A phenylalanine stands out in one surface loop of amicyanin from Rhodanobacter, where it follows a valine, a histidine and a proline in a largely nonpolar stretch. That loop and its neighbors formed the site for a helical minibinder of 72 residues. All structures described here were computed, and each effect on binding came from prediction, with no measurement at the bench.

The target sequence was: MKKTMTLPNIRRYGMSCMTACLWLLSATFSVQASTPTQGVDISKMAFRPGDMTVKPGTKVTWTNRDQIPHTVTSKDKGGVLTSQGLDTGDSYSYTFTQPGDYVYFCTVHPFMIGVVHVRK

The starting binder was: QDYERIYEEHYAKYGYFERFSEEEREEFIEGMRRYFRREGRPELFERLLAAARKSPNPPEALMRLFLKVLDQ

In the starting model, the target's Phe111 was surrounded by Phe28, Met32 and Tyr35 from the binder's second helix and Phe66 from its fourth. The first helix ran past the target's Thr107, Val108 and Pro110, while the binder's Tyr16, Phe20 and Glu24 met target Ile68 in a nearby loop. Each trial made one or more substitutions in the reference, meaning the best design up to that point, and was compared with it. Substitutions always refer to the binder.

The first trial, Q1N, raised computed binding, and the variant became the reference. Neither glutamine nor the shorter asparagine at the binder's amino terminus kept a steady contact with the target, so the interface offered no explanation for the gain.

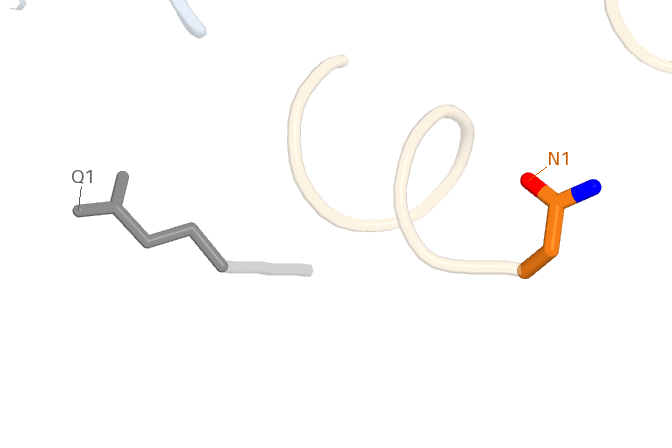
Q1N, with the old binder laid onto the new pose and no target residue near enough to draw; close-ups show old side chains in gray, new ones in orange and target residues in blue. These views use one predicted model apiece and draw its polar contacts as dashes; only those that persist from model to model count as bonds in the text.

Y35N was predicted to be strongly deleterious and was discarded. In the second helix, Tyr35 had rested against the target's Phe111 and Ile113, and with asparagine there the binder could no longer be placed reliably. A small polar amide was probably a poor replacement for a ring broad enough to cover both hydrophobic side chains.

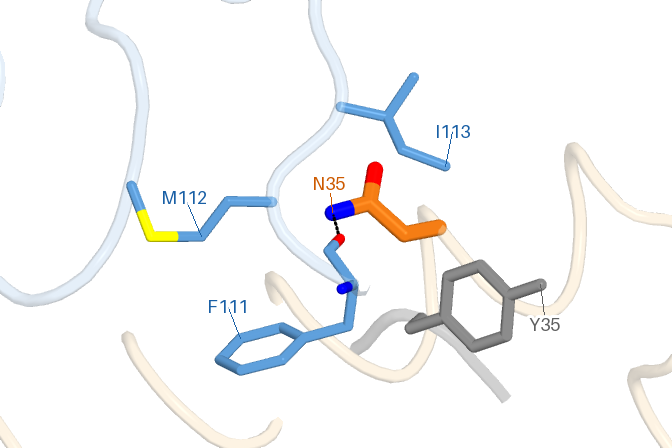
Y35N beside target Phe111, Met112 and Ile113.

With F66L, computed binding fell sharply, leaving the reference unchanged. Phe66 had reached from the fourth helix to the target's Pro110 and Phe111, and the leucine variant yielded no trustworthy model of the complex. Leucine is hydrophobic but lacks a flat aromatic face, a difference that may have mattered in this particular design.

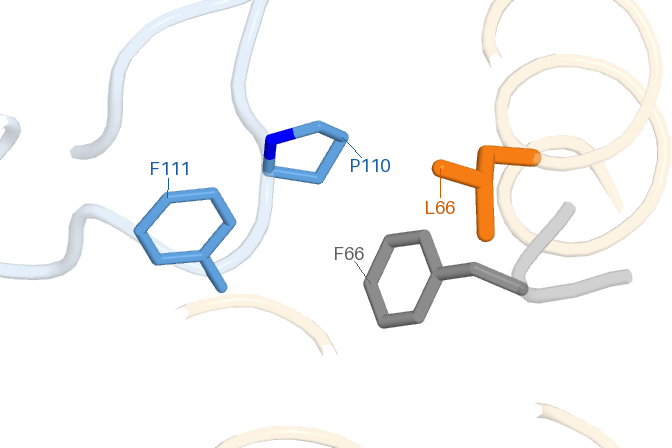
F66L beside target Pro110 and Phe111.

The next trial combined R5E/F28M, and the pair was set aside after a large drop in computed binding. Arg5, in the first helix, had no lasting target contact, whereas Phe28 had nestled among the target's Met45, His109 and Phe111. The variant's position on the target was uncertain. Exchanging a rigid ring for a flexible chain seemed the likelier cause, although the charge reversal could not be excluded.

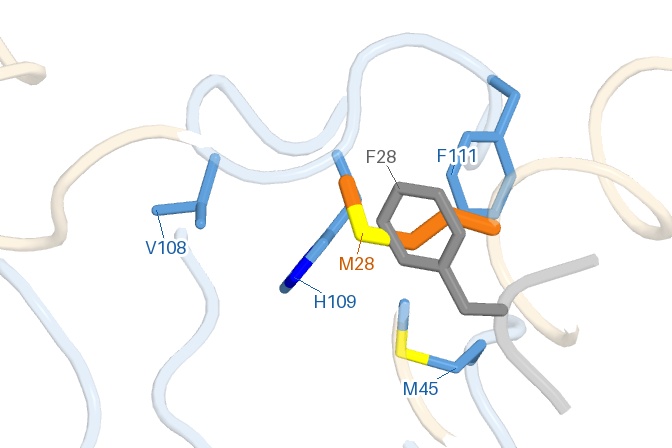
F28M with target Met45, Val108, His109 and Phe111.

E27K/G31R was predicted to be highly deleterious and was not kept. Both positions lay in the second helix, where Glu27 had leaned on the target's Lys44, close to the like charge of Asp66, and Gly31 had grazed Phe111. No dependable binding arrangement emerged. Lysine might have been repelled by Lys44, or arginine might have crowded a space that suited glycine, but the trial could not separate these possibilities.

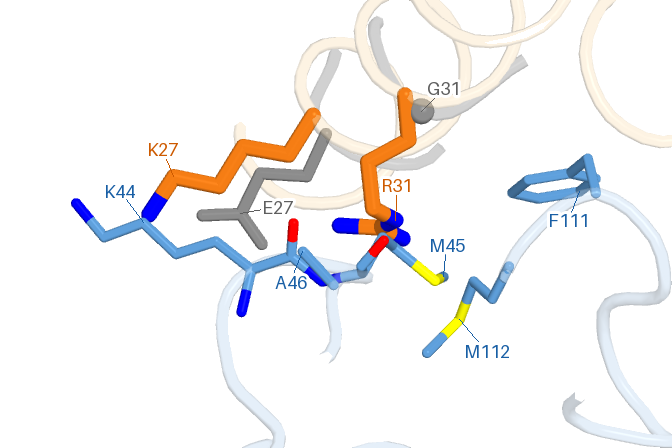
G31R and E27K, with the variant laid onto the earlier design's pose, near target Lys44, Met45, Ala46, Phe111 and Met112.

E4F/Y16L, both in the first helix, lowered computed binding and was rejected. Position 4 stayed clear of the target with either side chain. Tyr16 had lain against the target's Ile68 and His109 and formed a hydrogen bond to the histidine, whereas leucine only brushed Ile68 and Pro69. That loss plausibly outweighed a new contact between binder Tyr3 and target Phe105, though neither substitution was tested alone.

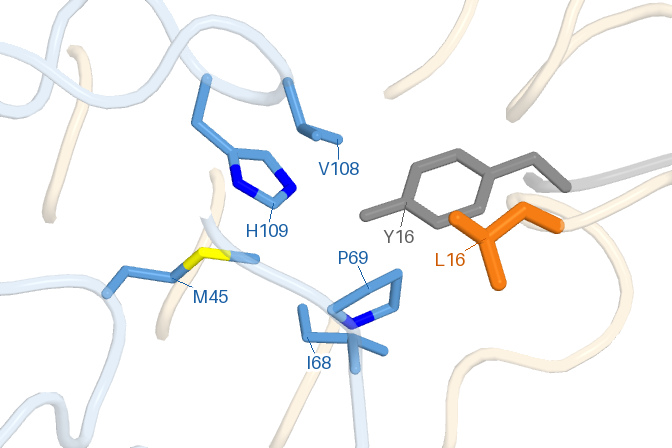
Y16L among target Met45, Ile68, Pro69, Val108 and His109.

Computed binding went up with E24T, which was carried forward. Like the glutamate before it, threonine in the second helix touched the target's Ile68, and its uncharged, methyl-bearing side chain may have been a better neighbor for isoleucine. Meanwhile, binder Tyr16 shifted from Ile68 to target Pro69 and gave up its hydrogen bond to His109. That particular bond was evidently dispensable in this design.

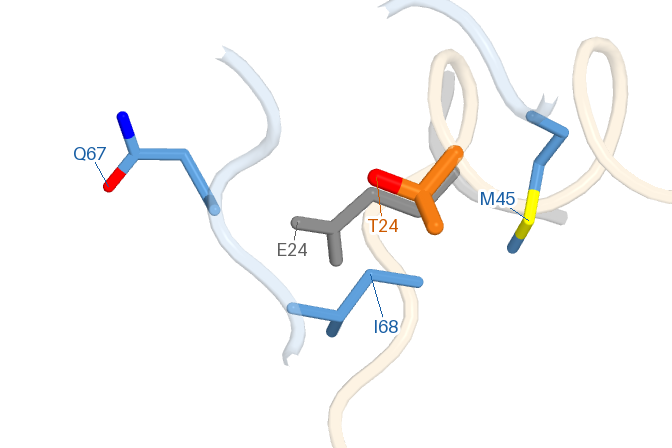
E24T near target Met45, Gln67 and Ile68.

Y11I proved deleterious in the prediction, so the tyrosine stayed. From the first helix, Tyr11 had both contacted the target's Val108 and made a hydrogen bond to its backbone. Isoleucine preserved the nonpolar contact but had no hydroxyl to offer, which suggested that the backbone bond was the useful extra.

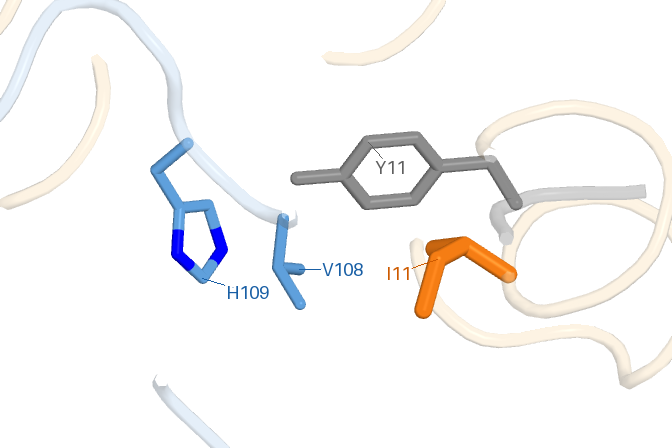
Y11I beside target Val108 and His109.

F17K was predicted to be beneficial and gave a new reference. Phe17, at the end of the first helix, had found no steady partner, but lysine formed a salt bridge with the target's Asp87. Along the same helix, Tyr7 gained contact with target Val108 and Pro110, and His10 made a hydrogen bond to Thr107, while Tyr16 left Pro69. The charge pair may have helped both directly and by settling the helix against the site.

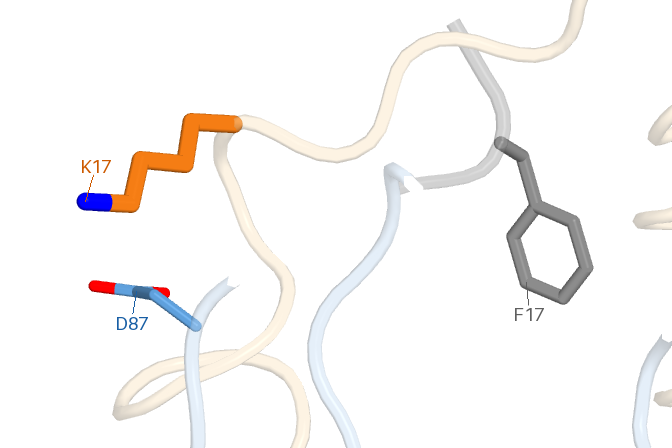
F17K and target Asp87, with the old binder laid onto the new pose.

H10S/E22P increased computed binding, and both substitutions were retained. Serine took over the contact and the hydrogen bond that His10 had made with the target's Thr107, and binder Ile6 now also reached target Phe105. Position 22 had no stable target contact before or after. A smaller side chain might have let the first helix sit more snugly, and proline might have steadied the start of the second, but neither could be credited individually.

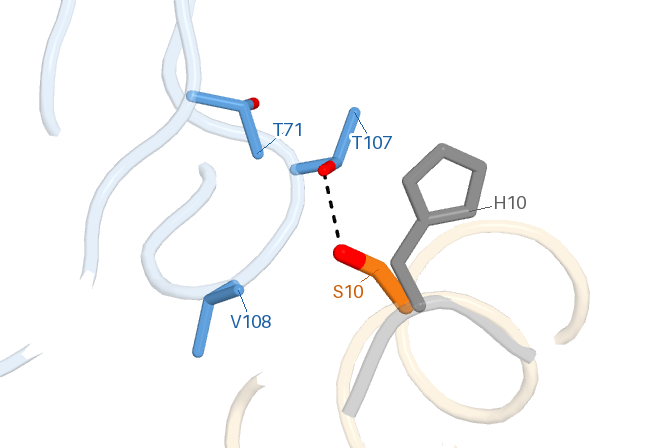
H10S near target Thr71, Thr107 and Val108.

After E27G, computed binding dropped steeply, and the glutamate was kept. Glycine made only glancing contact with the target's Lys44 and Met45, and binder Arg34 lost its hydrogen bond to the Met45 backbone. New contacts from binder Tyr14 to the target's Gly85 backbone and from Lys17 to Pro69 did not compensate. Despite the nearby Asp66, glutamate appeared useful, perhaps because it complemented Lys44 and supported the helix better than glycine.

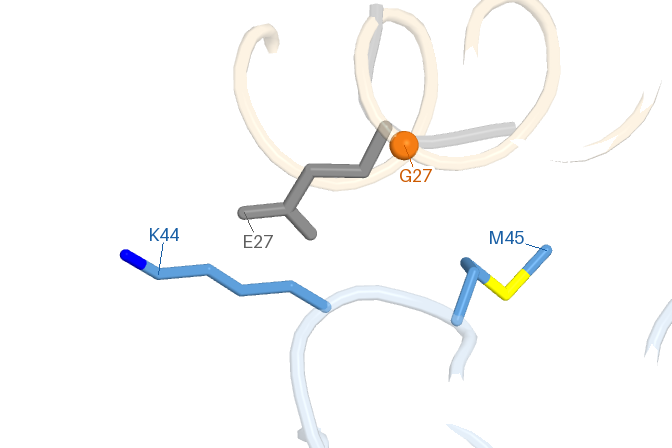
E27G beside target Lys44 and Met45.

F66L, tried again in the current reference, was predicted to be neutral and was not adopted. Leucine held on to the target's Phe111 while losing Pro110. The same substitution had been very costly earlier, so the ring's importance seemed to depend on the rest of the binder. Contacts acquired in the meantime may have made its loss tolerable.

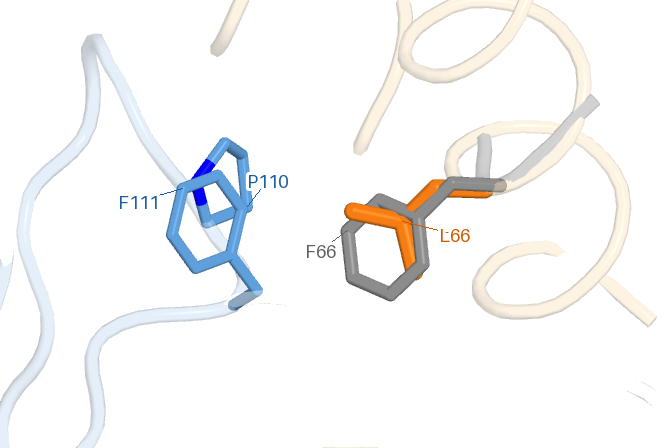
F66L with target Pro110 and Phe111.

The prediction for R19H/F28I was strongly deleterious, and the reference stood. In the loop after the first helix, histidine skimmed the target's Ile68 just as arginine had. Ile28 kept contact with target Met45 and Phe111 but fell short of His109, and binder Tyr14 gained interactions with target Pro69, Gly85 and Val108 without rescuing the design. Together with the earlier methionine variant, this suggested a need for the ring at position 28, although both trials included a second substitution.

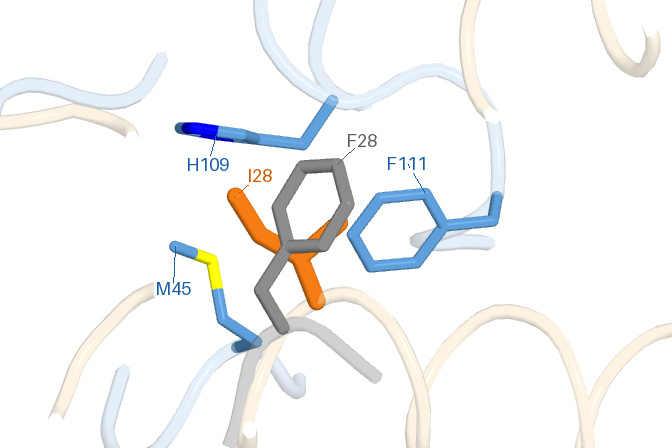
F28I with target Met45, His109 and Phe111.

Y35V sent computed binding far down and was discarded. Valine still touched the target's Phe111 but missed Ile113. Binder Arg34 lost its hydrogen bond to the Met45 backbone, Tyr14 traded target Gln84 for Pro69 and a bond to the Gly85 backbone, and Ser10 gained Val108. Since a nonpolar replacement had now done poorly as well as a polar one, reach seemed to matter at position 35.

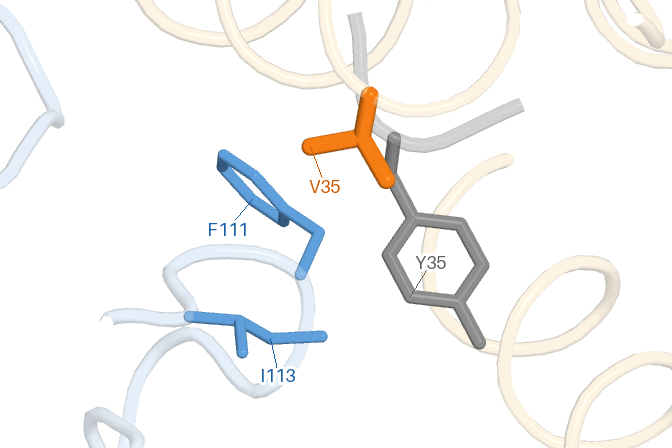
Y35V beside target Phe111 and Ile113.

F20E/T24F reduced computed binding, and neither substitution was carried forward. Phe20, in the loop before the second helix, had made slight contact with the target's Met45, and glutamate made none that persisted. Phe24 reached target Gln67 as well as Ile68, and binder Tyr14 gained Val108. The added contacts did not explain the decline, which might have reflected poorer packing within the binder.

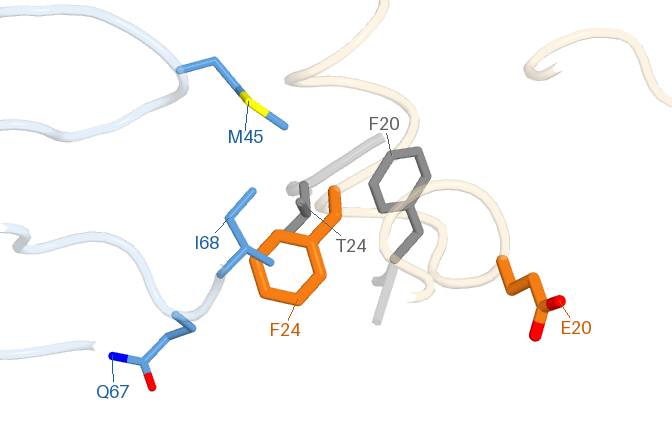
T24F and F20E near target Met45, Gln67 and Ile68.

E18H/M63L was predicted to be severely deleterious and was dropped. In the reference, the loop residue Glu18 lay against the target's Ile68 and His109 and formed a hydrogen bond with the latter, but histidine retained only Ile68. In the fourth helix, Met63 had extended to target Pro110 and Phe111, while the shorter leucine held neither. Either loss, or both, could have accounted for the result.

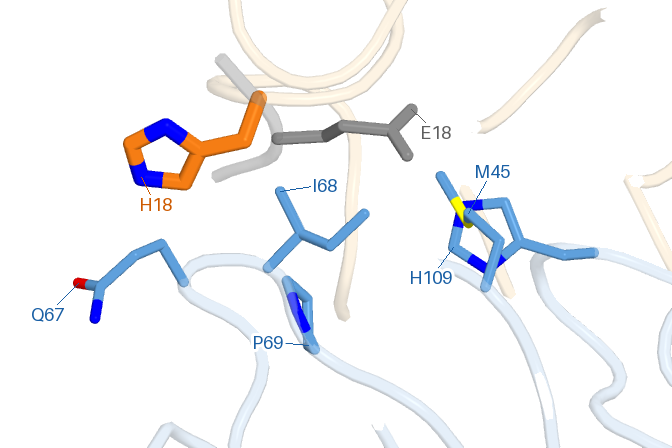
E18H among target Met45, Gln67, Ile68, Pro69 and His109.

Y35T caused a large decrease in computed binding, so tyrosine remained. Threonine touched the target's Phe111 and even formed a hydrogen bond to its backbone, while binder Tyr14 gained contacts with target Gly85 and Val108. Like valine, however, threonine did not reach Ile113. The new bonds apparently could not replace the surface that the aromatic ring had covered.

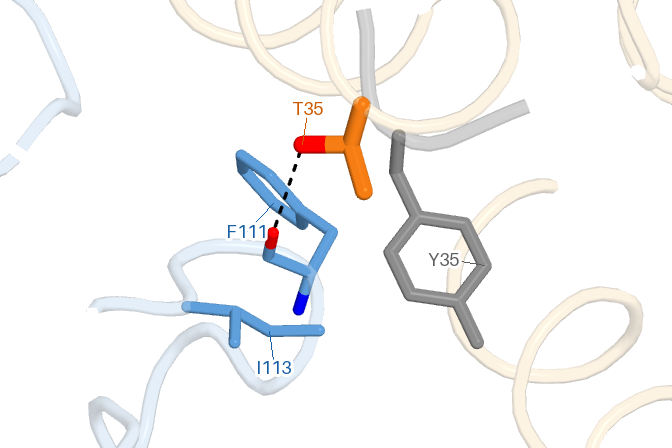
Y35T beside target Phe111 and Ile113.

The best design overall carried Q1N/H10S/F17K/E22P/E24T. Its computed binding was far better than that of the starting binder, and its interface was modeled with confidence.

Its sequence was: NDYERIYEESYAKYGYKERFSPETREEFIEGMRRYFRREGRPELFERLLAAARKSPNPPEALMRLFLKVLDQ

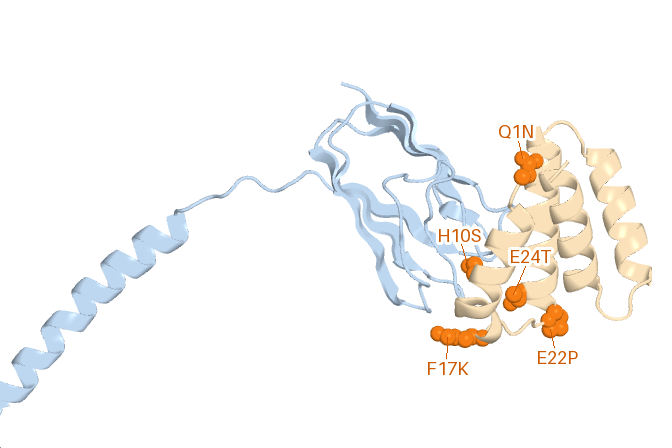
The final complex, with the target in pale blue, the binder in pale orange and side chains that differ from the start as orange spheres.

The predictions favored a binder that enclosed the target's Phe111 with large hydrophobic side chains, supplied here by Phe28, Met32, Tyr35, Met63 and Phe66. The evidence was clearest at position 35, where tyrosine spanned target Phe111 and Ile113 and all three smaller replacements did much worse. Phenylalanine at 28 and methionine at 63 also appeared preferable, though they were changed only in pairs, while position 66 accepted leucine in one background and not in another.

Around this center, the models favored well-placed polar partners. These included lysine at binder position 17 for target Asp87, glutamate at 27 beside Lys44, and tyrosine at 11, whose hydroxyl could reach the Val108 backbone. Threonine at 24 suited target Ile68. The final model also paired binder Ser10 with Thr107, Glu18 with His109 and Arg34 with the Met45 backbone, although these were never tested in isolation. The changes to avoid, as far as the predictions went, were shrinking Tyr35, stripping the side chain from position 27, and making positions 27 and 31 basic together. Extra contacts at the rim did not make up for a thinner cover around the target's Phe111.